The starting design is an antibody Fv that sits against a glutaredoxin domain-containing protein from Candidatus Omnitrophica bacterium 4484_70.2, mainly through its heavy chain.

Starting design: VH: QVQLQQSGAELVRPGTSVKVSCKASGYSFTVFYMEWIKQRPGQGLEWIGVIDPINGKTNYNEKFRVKATLTADKSSSTAYMQLSSLTSDDSAVYFCARGDFKYWGQGTLVTVSA VL: DIVMTQAAPSVPVTPGESVSISCRSSKSLLDSDGDNELFWFLQRPGQSPQVLIYRASNRASGVPDRFSGSGSGTAFTLRISRVEAEDVGVYYCMQNIQYPLTFGSGTRLEIK

Target: MTNLKKDIYLKLMEEIILFSGEGCPACDEVKKHLKNPSRIKIVDVTKDEDYARLAFENDILAIPTVAIKTSDGIKKCELKFEGNTVKAKCGNKEIIL

Modelled complex:
């Protein structure tokens, strides 16, 4: 029996970021509905100065907000609730969160 | 007027280390990854690795994993590459490039001479 | 690692004519969004590489429209119409779909 090689292609650094903070009921609601929480970098903009500045510099002025970071930079996504599923629409891409 | 300004040429001895800098201006430093590329004289391009300046996360070409160390200083908008245990094979021009490859530094010549 | 092959190390061209430069990858560069993650760069003598084409077919800002990219999957072509003296240099393809990022060996454009 052969050991099949793992896929040799590593995914490029892509990061799904949920900008949130303490005292945010809407943020808590998004977090409750995450299907893939291990794929998501959850940041607290009230505690993380670097991510707060990143958010501000990219016109992310409200929480909760989801963005995707790729080699092309940061793209702000639209959050959608569909039943018990929360999705992010990032340009043409739609991601189940 | 995005600019990546690299440090000047280095003439160094074998077995030492060198640190090349790449200062970014004209854009938000932490939004884009920073890439590093090697070019030996008269030869092609090799990717060394990438760093995400906001959190220091890196990915290295395995060929360079022991040779190169990538860091970034958010306060000065500067990325760094340190090359260790230098040999003549490390003599090359080294470029930084923004993660989308639309902007490149001018290159830093490193010459390792006995 | 994805191997990027530029079979021609040099391409001679007469000024005013068109030329095509080929690049082949050992694995598909088509991503889940339907984009081919392939770059074309020009490195003129003594200069840093300059992006010409990103995602296989999109011209970078300031690049003349006589440069065009085409291809999909594993086979890609850079076309230069009406070659000018300033087009002399080495042309590299690069894949940006997986780490490590890899370049082709380059194709030198020579005026004959």
């Amino acid at each position: 029996m052969t050991n099949l090689k793992k896929d040799i292609y590593l995914k490029l650094m892509e990061e799904i970021i949920l900008f949130s903070g303490e005292g945010c009921p809407a943020c808590d609601e998004v977090k409750k509905h995450l299907k893939n929480p291990s794929r998501i970098k959850i940041v607290d903009v009230t505690k993380d100065e670097d991510y707060a500045r990143l958010a501000f510099e990219n016109d992310i002025l409200a929480i909760p907000t989801v963005a995707i970071k790729t080699s092309d930079g940061i793209k702000k996504c639209e959050l959608k609730f569909e039943g018990n599923t929360v999705k992010a629409k990032c340009g043409n891409k739609e991601i189940i969160l | 007027q995005v600019q990546l300004q690299q440090s000047g040429a280095e003439l160094v001895r074998p077995g030492t280390s060198v640190k090349v800098s790449c200062k970014a201006s004209g854009y938000s430093f932490t939004v884009f990854y920073m890439e590093w590329i090697k070019q030996r004289p008269g030869q092609g391009l090799e990717w060394i690795g990438v760093i995400d300046p906001i959190n220091g996360k890196t990915n290295y070409n395995e060929k360079f994993r022991v040779k190169a160390t990538l860091t970034a200083d958010k306060s000065s908008s500067t990325a760094y590459m340190q090359l260790s245990s230098l040999t003549s094979d490390d003599s090359a021009v080294y470029f930084c490039a923004r993660g989308d490859f639309k902007y490149w530094g001018q290159g830093t010549l490193v010459t390792v001479s006995a | 690692d994805i191997v990027m092959t530029q079979a021609a190390p040099s391409v001679p061209v007469t000024p005013g004519e068109s030329v095509s430069i080929s690049c082949r990858s050992s694995k598909s560069l088509l991503d889940s969004d339907g984009d081919n993650e392939l770059f074309w760069f020009l490195q003129r003598p003594g200069q840093s590489p300059q992006v010409l084409i990103y995602r296989a077919s999109n011209r970078a800002s300031g690049v003349p429209d006589r440069f065009s990219g085409s291809g999909s999957g594993t086979a890609f072509t850079l076309r230069i119409s009406r070659v000018e003296a300033e087009d002399v240099g080495v042309y590299y393809c690069m894949q940006n779909i997986q780490y490590p990022l890899t370049f082709g060996s380059g194709t030198r454009l020579e005026i004959k």

Numbering is sequential along each chain. Binder residues are marked heavy or light, and all others belong to the target.

CDR-H1 lies along target K69 to G73, with heavy Y33 also reaching M13. In CDR-H2, heavy D52 pairs with K69 and heavy I54 rests on a target helix, where framework residue heavy K74 pairs with D50. CDR-H3 meets the backbone of S71. Light Y99 covers L12 and M13, while light R55 and light D33 form salt bridges with D72 and K93, respectively.

All structures and binding outcomes here are computed by a model, not measured. Each mutant is made from the running best and compared with it.

## Heavy Y33M

Heavy Y33 in CDR-H1 hydrogen-bonds to the backbone of target M13 and lies against M13, K69, T70 and S71. Methionine is predicted to weaken binding greatly and is not kept.

The pose shifts, and the bond to M13 and contact with K69 disappear. Heavy M33 gains a backbone bond to S71 as heavy D100 loses its own. A flexible chain probably braces this patch less well than a flat ring.

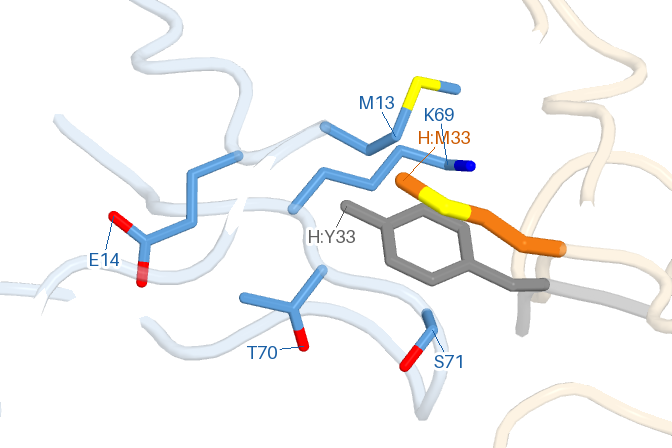
Heavy Y33M beside target M13, K69, T70 and S71, with the old side chain gray, the new one orange and target residues blue. The close-ups each come from a single predicted structure, whose polar contacts are dashed; the text counts only contacts that most of the models share.

## Heavy T58V

In CDR-H2, heavy T58 only grazes target M13. The valine mutant is expected to be a much weaker binder, so threonine stays.

The model cannot place this mutant reliably, and the slight original contact does not explain the loss.

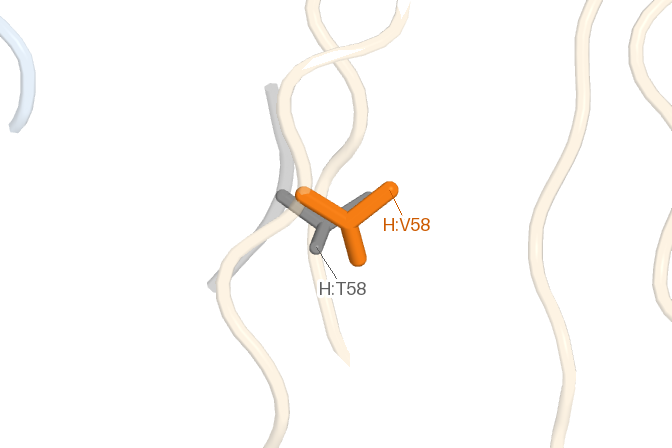
Heavy T58V, with no target residue near enough to be drawn.

## Heavy I54L

Heavy I54 in CDR-H2 rests on D50, Y51 and L54 of the target helix. Leucine is predicted to strengthen binding, and this mutant becomes the running best.

Heavy L54 keeps D50 and Y51 and trades target L54 for K69, which heavy Y33 stops touching. Branching farther from the backbone may let an equally hydrophobic side chain fit better beside the helix.

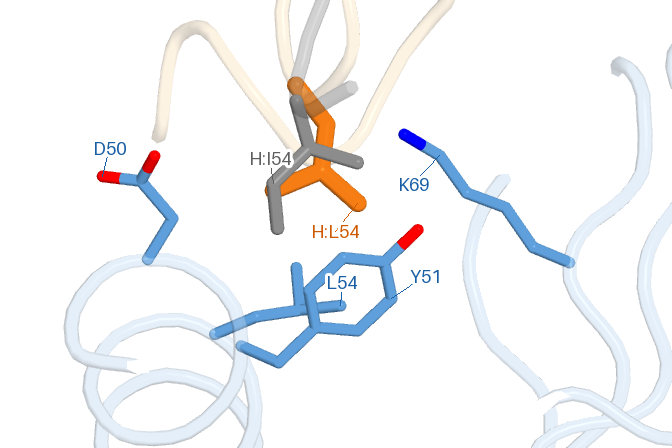
Heavy I54L with target D50, Y51, L54 and K69.

## Heavy N55D

Heavy N55, next along CDR-H2, makes faint contact with target E15 and Y51. Aspartate is predicted to impair binding severely and is dropped.

It forms a salt bridge with K41, and heavy Y33 regains K69, but the new carboxylate lies close to E15. With heavy D52 already near that glutamate, repulsion likely outweighs the added pairing.

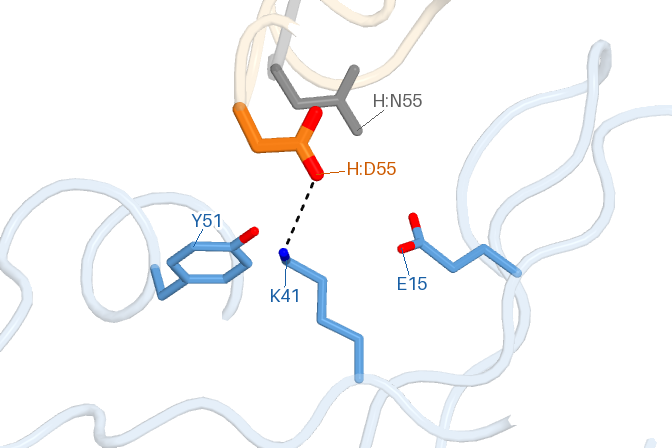
Heavy N55D with target E15, K41 and Y51.

## Heavy Y33H

In the running best, heavy Y33 touches target M13, T70 and S71 and bonds to the M13 backbone. Histidine leaves predicted binding about the same, and tyrosine is retained.

Heavy H33 keeps those neighbours but loses the M13 bond. Backbone bonds to S71 now come from heavy H33 and heavy G99 instead of heavy D100, which touches D72, and heavy K57 pairs with E15. Set beside methionine, this suggests that a ring matters more than the tyrosine hydroxyl, though the new bonds may also compensate.

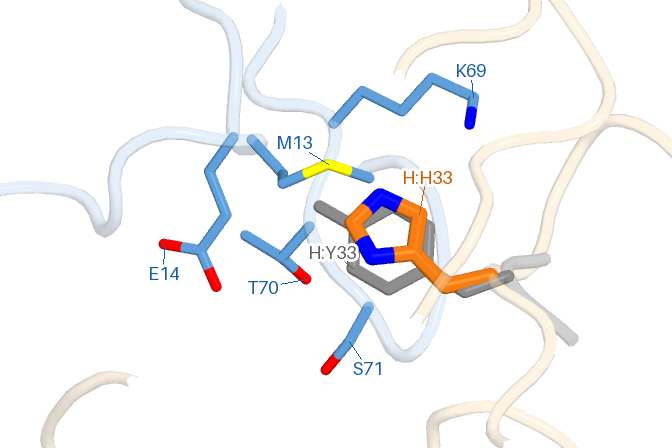
Heavy Y33H with target M13, K69, T70 and S71.

## Light Y99L

Light Y99 in CDR-L3 leans on target M13. With leucine here, the Fv is expected to be a weaker binder, and the change is set aside.

The pose moves: light L99 meets target Y9 instead, heavy E35 hydrogen-bonds to Y9, and heavy Y33 regains K69. The broad ring may be needed to keep the light chain seated over M13.

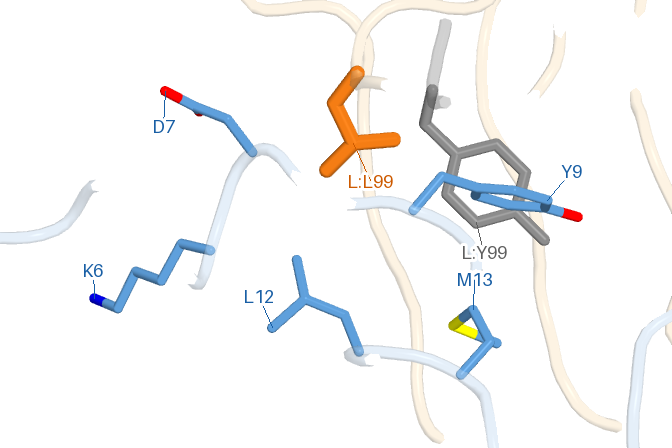
Light Y99L with target Y9, L12 and M13.

## Heavy F32W

Heavy F32 in CDR-H1 covers target loop residues D72 and G73. Tryptophan is predicted to make little difference to binding, so phenylalanine stays.

The larger ring covers the same residues, which suggests that phenylalanine is already big enough. Elsewhere, heavy V31 reaches I74, heavy Y33 reaches K69 and light Y99 gains a backbone bond to L10, without evident benefit.

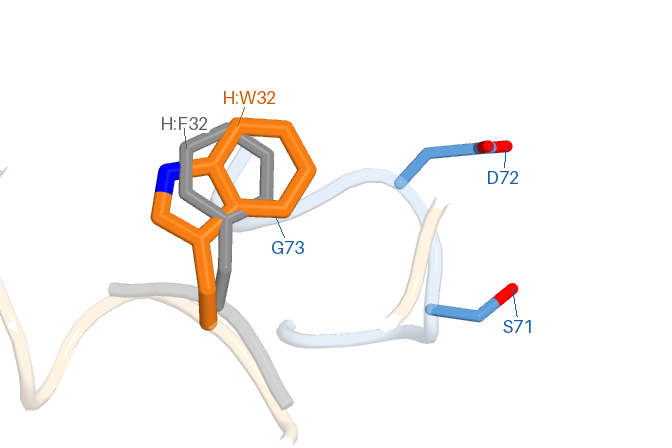
Heavy F32W with target S71, D72 and G73.

## Heavy V31F

Heavy V31 in CDR-H1 sits against target G73. Phenylalanine is predicted to weaken binding sharply and is not carried forward.

In a shifted pose, heavy F31 touches target L54 and bonds through its backbone to K69. Light Y99 picks up L10, but heavy V50 and heavy K57 lose M13, and heavy L54 loses D50. The ring seems too bulky to fit without displacing CDR-H2 from its contacts.

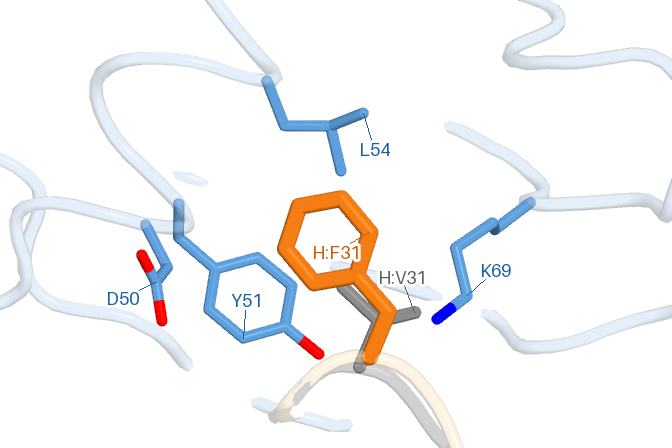
Heavy V31F with target D50, Y51, L54 and K69, the old binder laid onto the new pose.

## Light N96D

Light N96 in CDR-L3 hydrogen-bonds to target K11 through both backbone and side chain. The aspartate mutant is expected to bind about as well as the running best and does not replace it.

The backbone bond persists, and the side-chain bond becomes a salt bridge. The cost of drawing water away from a charged group may cancel the extra attraction.

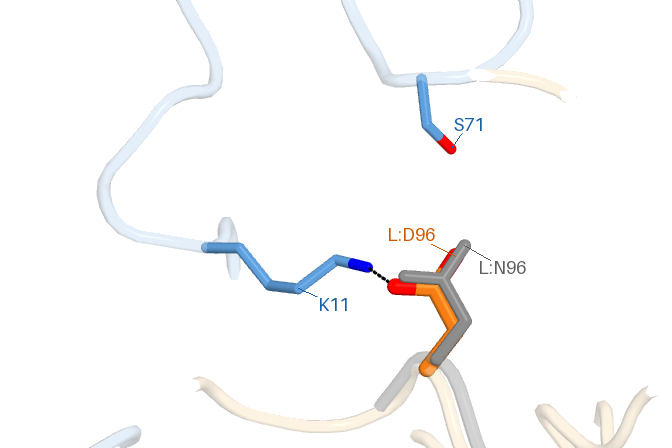
Light N96D with target K11 and S71.

## Light E37Y

Light E37 in CDR-L1 has no consistent contact with the target. Changing it to tyrosine is predicted to improve binding, and the change joins heavy I54L in the running best.

Light Y37 lies against target K11 and hydrogen-bonds to it. Tyrosine plausibly suits lysine because it offers a ring for the hydrocarbon stem and a hydroxyl for polar bonding.

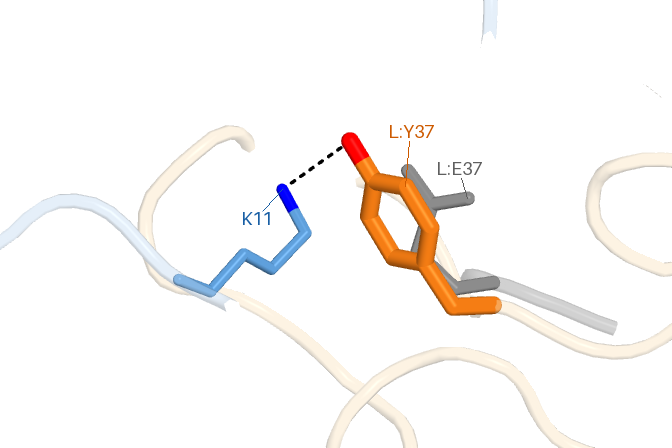
Light E37Y with target K11.

## Heavy S28G

Heavy S28 in CDR-H1 hydrogen-bonds to E57 on the target helix. Predicted binding is essentially unchanged with glycine, and serine remains.

Without the hydroxyl, only a glancing contact with E57 is left. The bond is probably worth little because water can take its place.

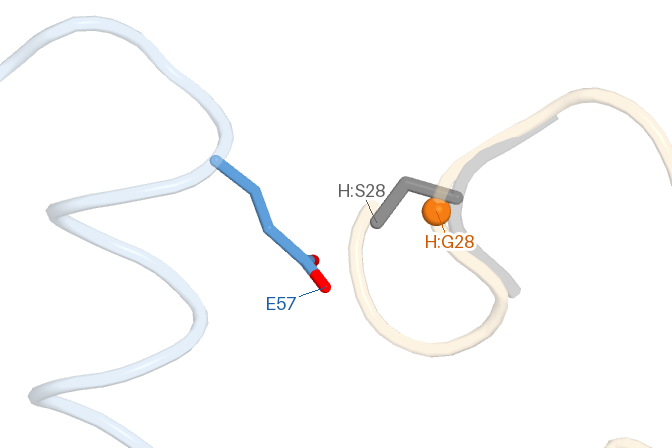
Heavy S28G with target E57.

## Heavy D100G

Heavy D100 in CDR-H3 shares a backbone-to-backbone hydrogen bond with target S71. Glycine is predicted to impair binding greatly and is discarded.

No dependable pose emerges, so the new contacts are unknown. Glycine could in principle make the same bond, but its flexibility may unsettle this very short loop.

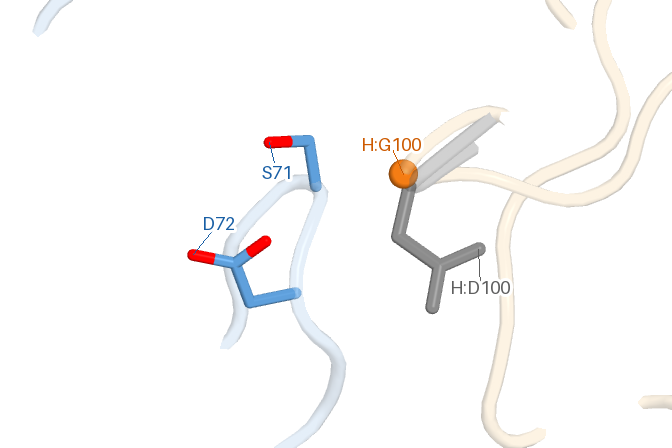
Heavy D100G with target S71 and D72, the mutant laid onto the earlier design's pose.

## Heavy V31T

Heavy V31 still rests on target G73. The threonine mutant is expected to be a stronger binder and becomes the running best, retaining heavy I54L and light E37Y.

Heavy T31 keeps G73, adds I74 and hydrogen-bonds to N58, while heavy S28 settles against E57. Threonine is close to valine in size, so it likely supplies a polar partner without the crowding inferred for phenylalanine.

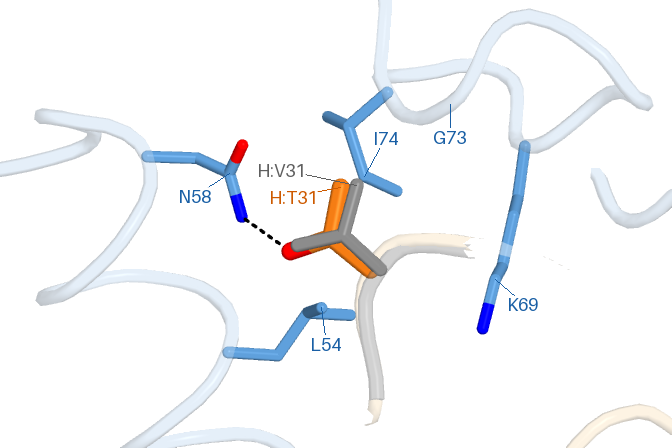
Heavy V31T with target N58, G73 and I74.

## Heavy T58G

Heavy T58 sits at the fringe of the interface, just brushing target M13. Glycine is predicted to neither strengthen nor weaken binding appreciably and is not adopted.

The contact with M13 stays marginal, suggesting that the threonine side chain contributes little directly.

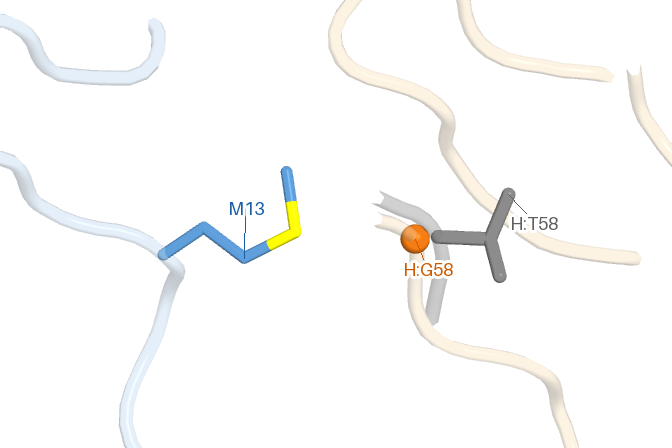
Heavy T58G with target M13.

## Heavy G99Q

Heavy G99 in CDR-H3 makes only slight contact with target S71. A far weaker binder is expected with glutamine, so glycine stays.

The model finds no convincing placement for this mutant. There may be no room for a long side chain, or the loop may need a backbone shape that favors glycine.

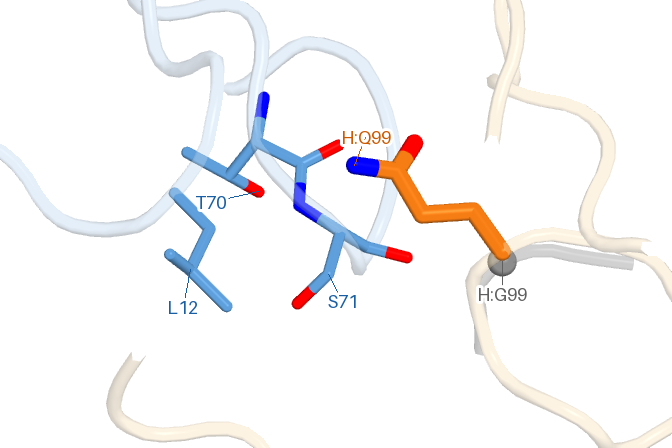
Heavy G99Q with target L12, T70 and S71.

## Heavy T58D

Heavy T58 again starts in marginal contact with target M13. Aspartate leaves predicted binding roughly level, and the running best is unchanged.

Heavy D58 also just skims M13. Since both glycine and aspartate are tolerated, the valine result is unlikely to reflect a need for the threonine hydroxyl. A hydrophobic side chain may be unwelcome here, but the contacts do not show why.

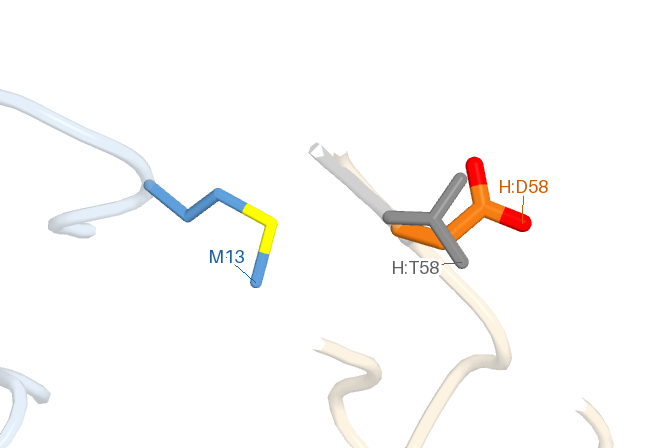
Heavy T58D with target M13.

## The resulting design

The overall best is heavy V31T + heavy I54L + light E37Y. It is expected to be a much stronger binder than the starting design, and its interface is modelled with confidence.

Final design: VH: QVQLQQSGAELVRPGTSVKVSCKASGYSFTTFYMEWIKQRPGQGLEWIGVIDPLNGKTNYNEKFRVKATLTADKSSSTAYMQLSSLTSDDSAVYFCARGDFKYWGQGTLVTVSA VL: DIVMTQAAPSVPVTPGESVSISCRSSKSLLDSDGDNYLFWFLQRPGQSPQVLIYRASNRASGVPDRFSGSGSGTAFTLRISRVEAEDVGVYYCMQNIQYPLTFGSGTRLEIK

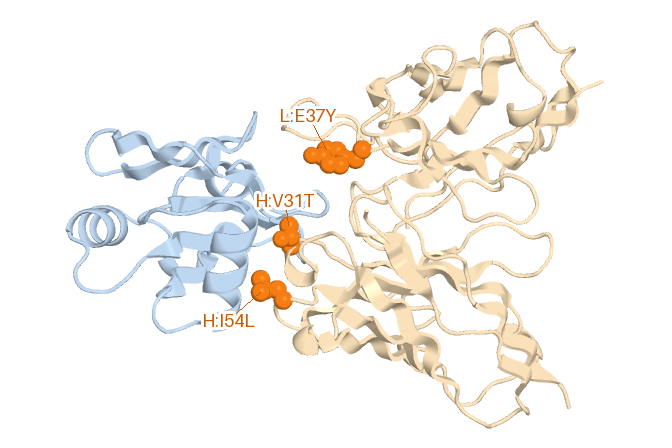
The whole final complex, with the target pale blue, the binder pale orange and the side chains of heavy V31T + heavy I54L + light E37Y as orange spheres.

## What the target wants

The predictions favor a binder that spans target M13, the K69 to I74 stretch and the helix from D50 to N58. Rings suit the centre: tyrosine or histidine at heavy 33, phenylalanine or tryptophan at heavy 32, and tyrosine at light 99. Beside the helix, they favor a small, polar threonine at heavy 31 and leucine at heavy 54. Tyrosine is also favored at light 37, although its K11 contact is not among those seen in the final model.

Salt bridges from heavy D52 to K69, heavy K74 to D50 and light R55 to D72 appear in both the starting and final designs, but no mutant tests them. Heavy 28 tolerates glycine, and light 96 tolerates aspartate.

The predictions also favor keeping heavy G99 and heavy D100 next to target S71. They argue against a bulky ring at heavy 31, losing the ring at heavy 33 or light 99, valine at heavy 58, and added negative charge at heavy 55, close to target E15.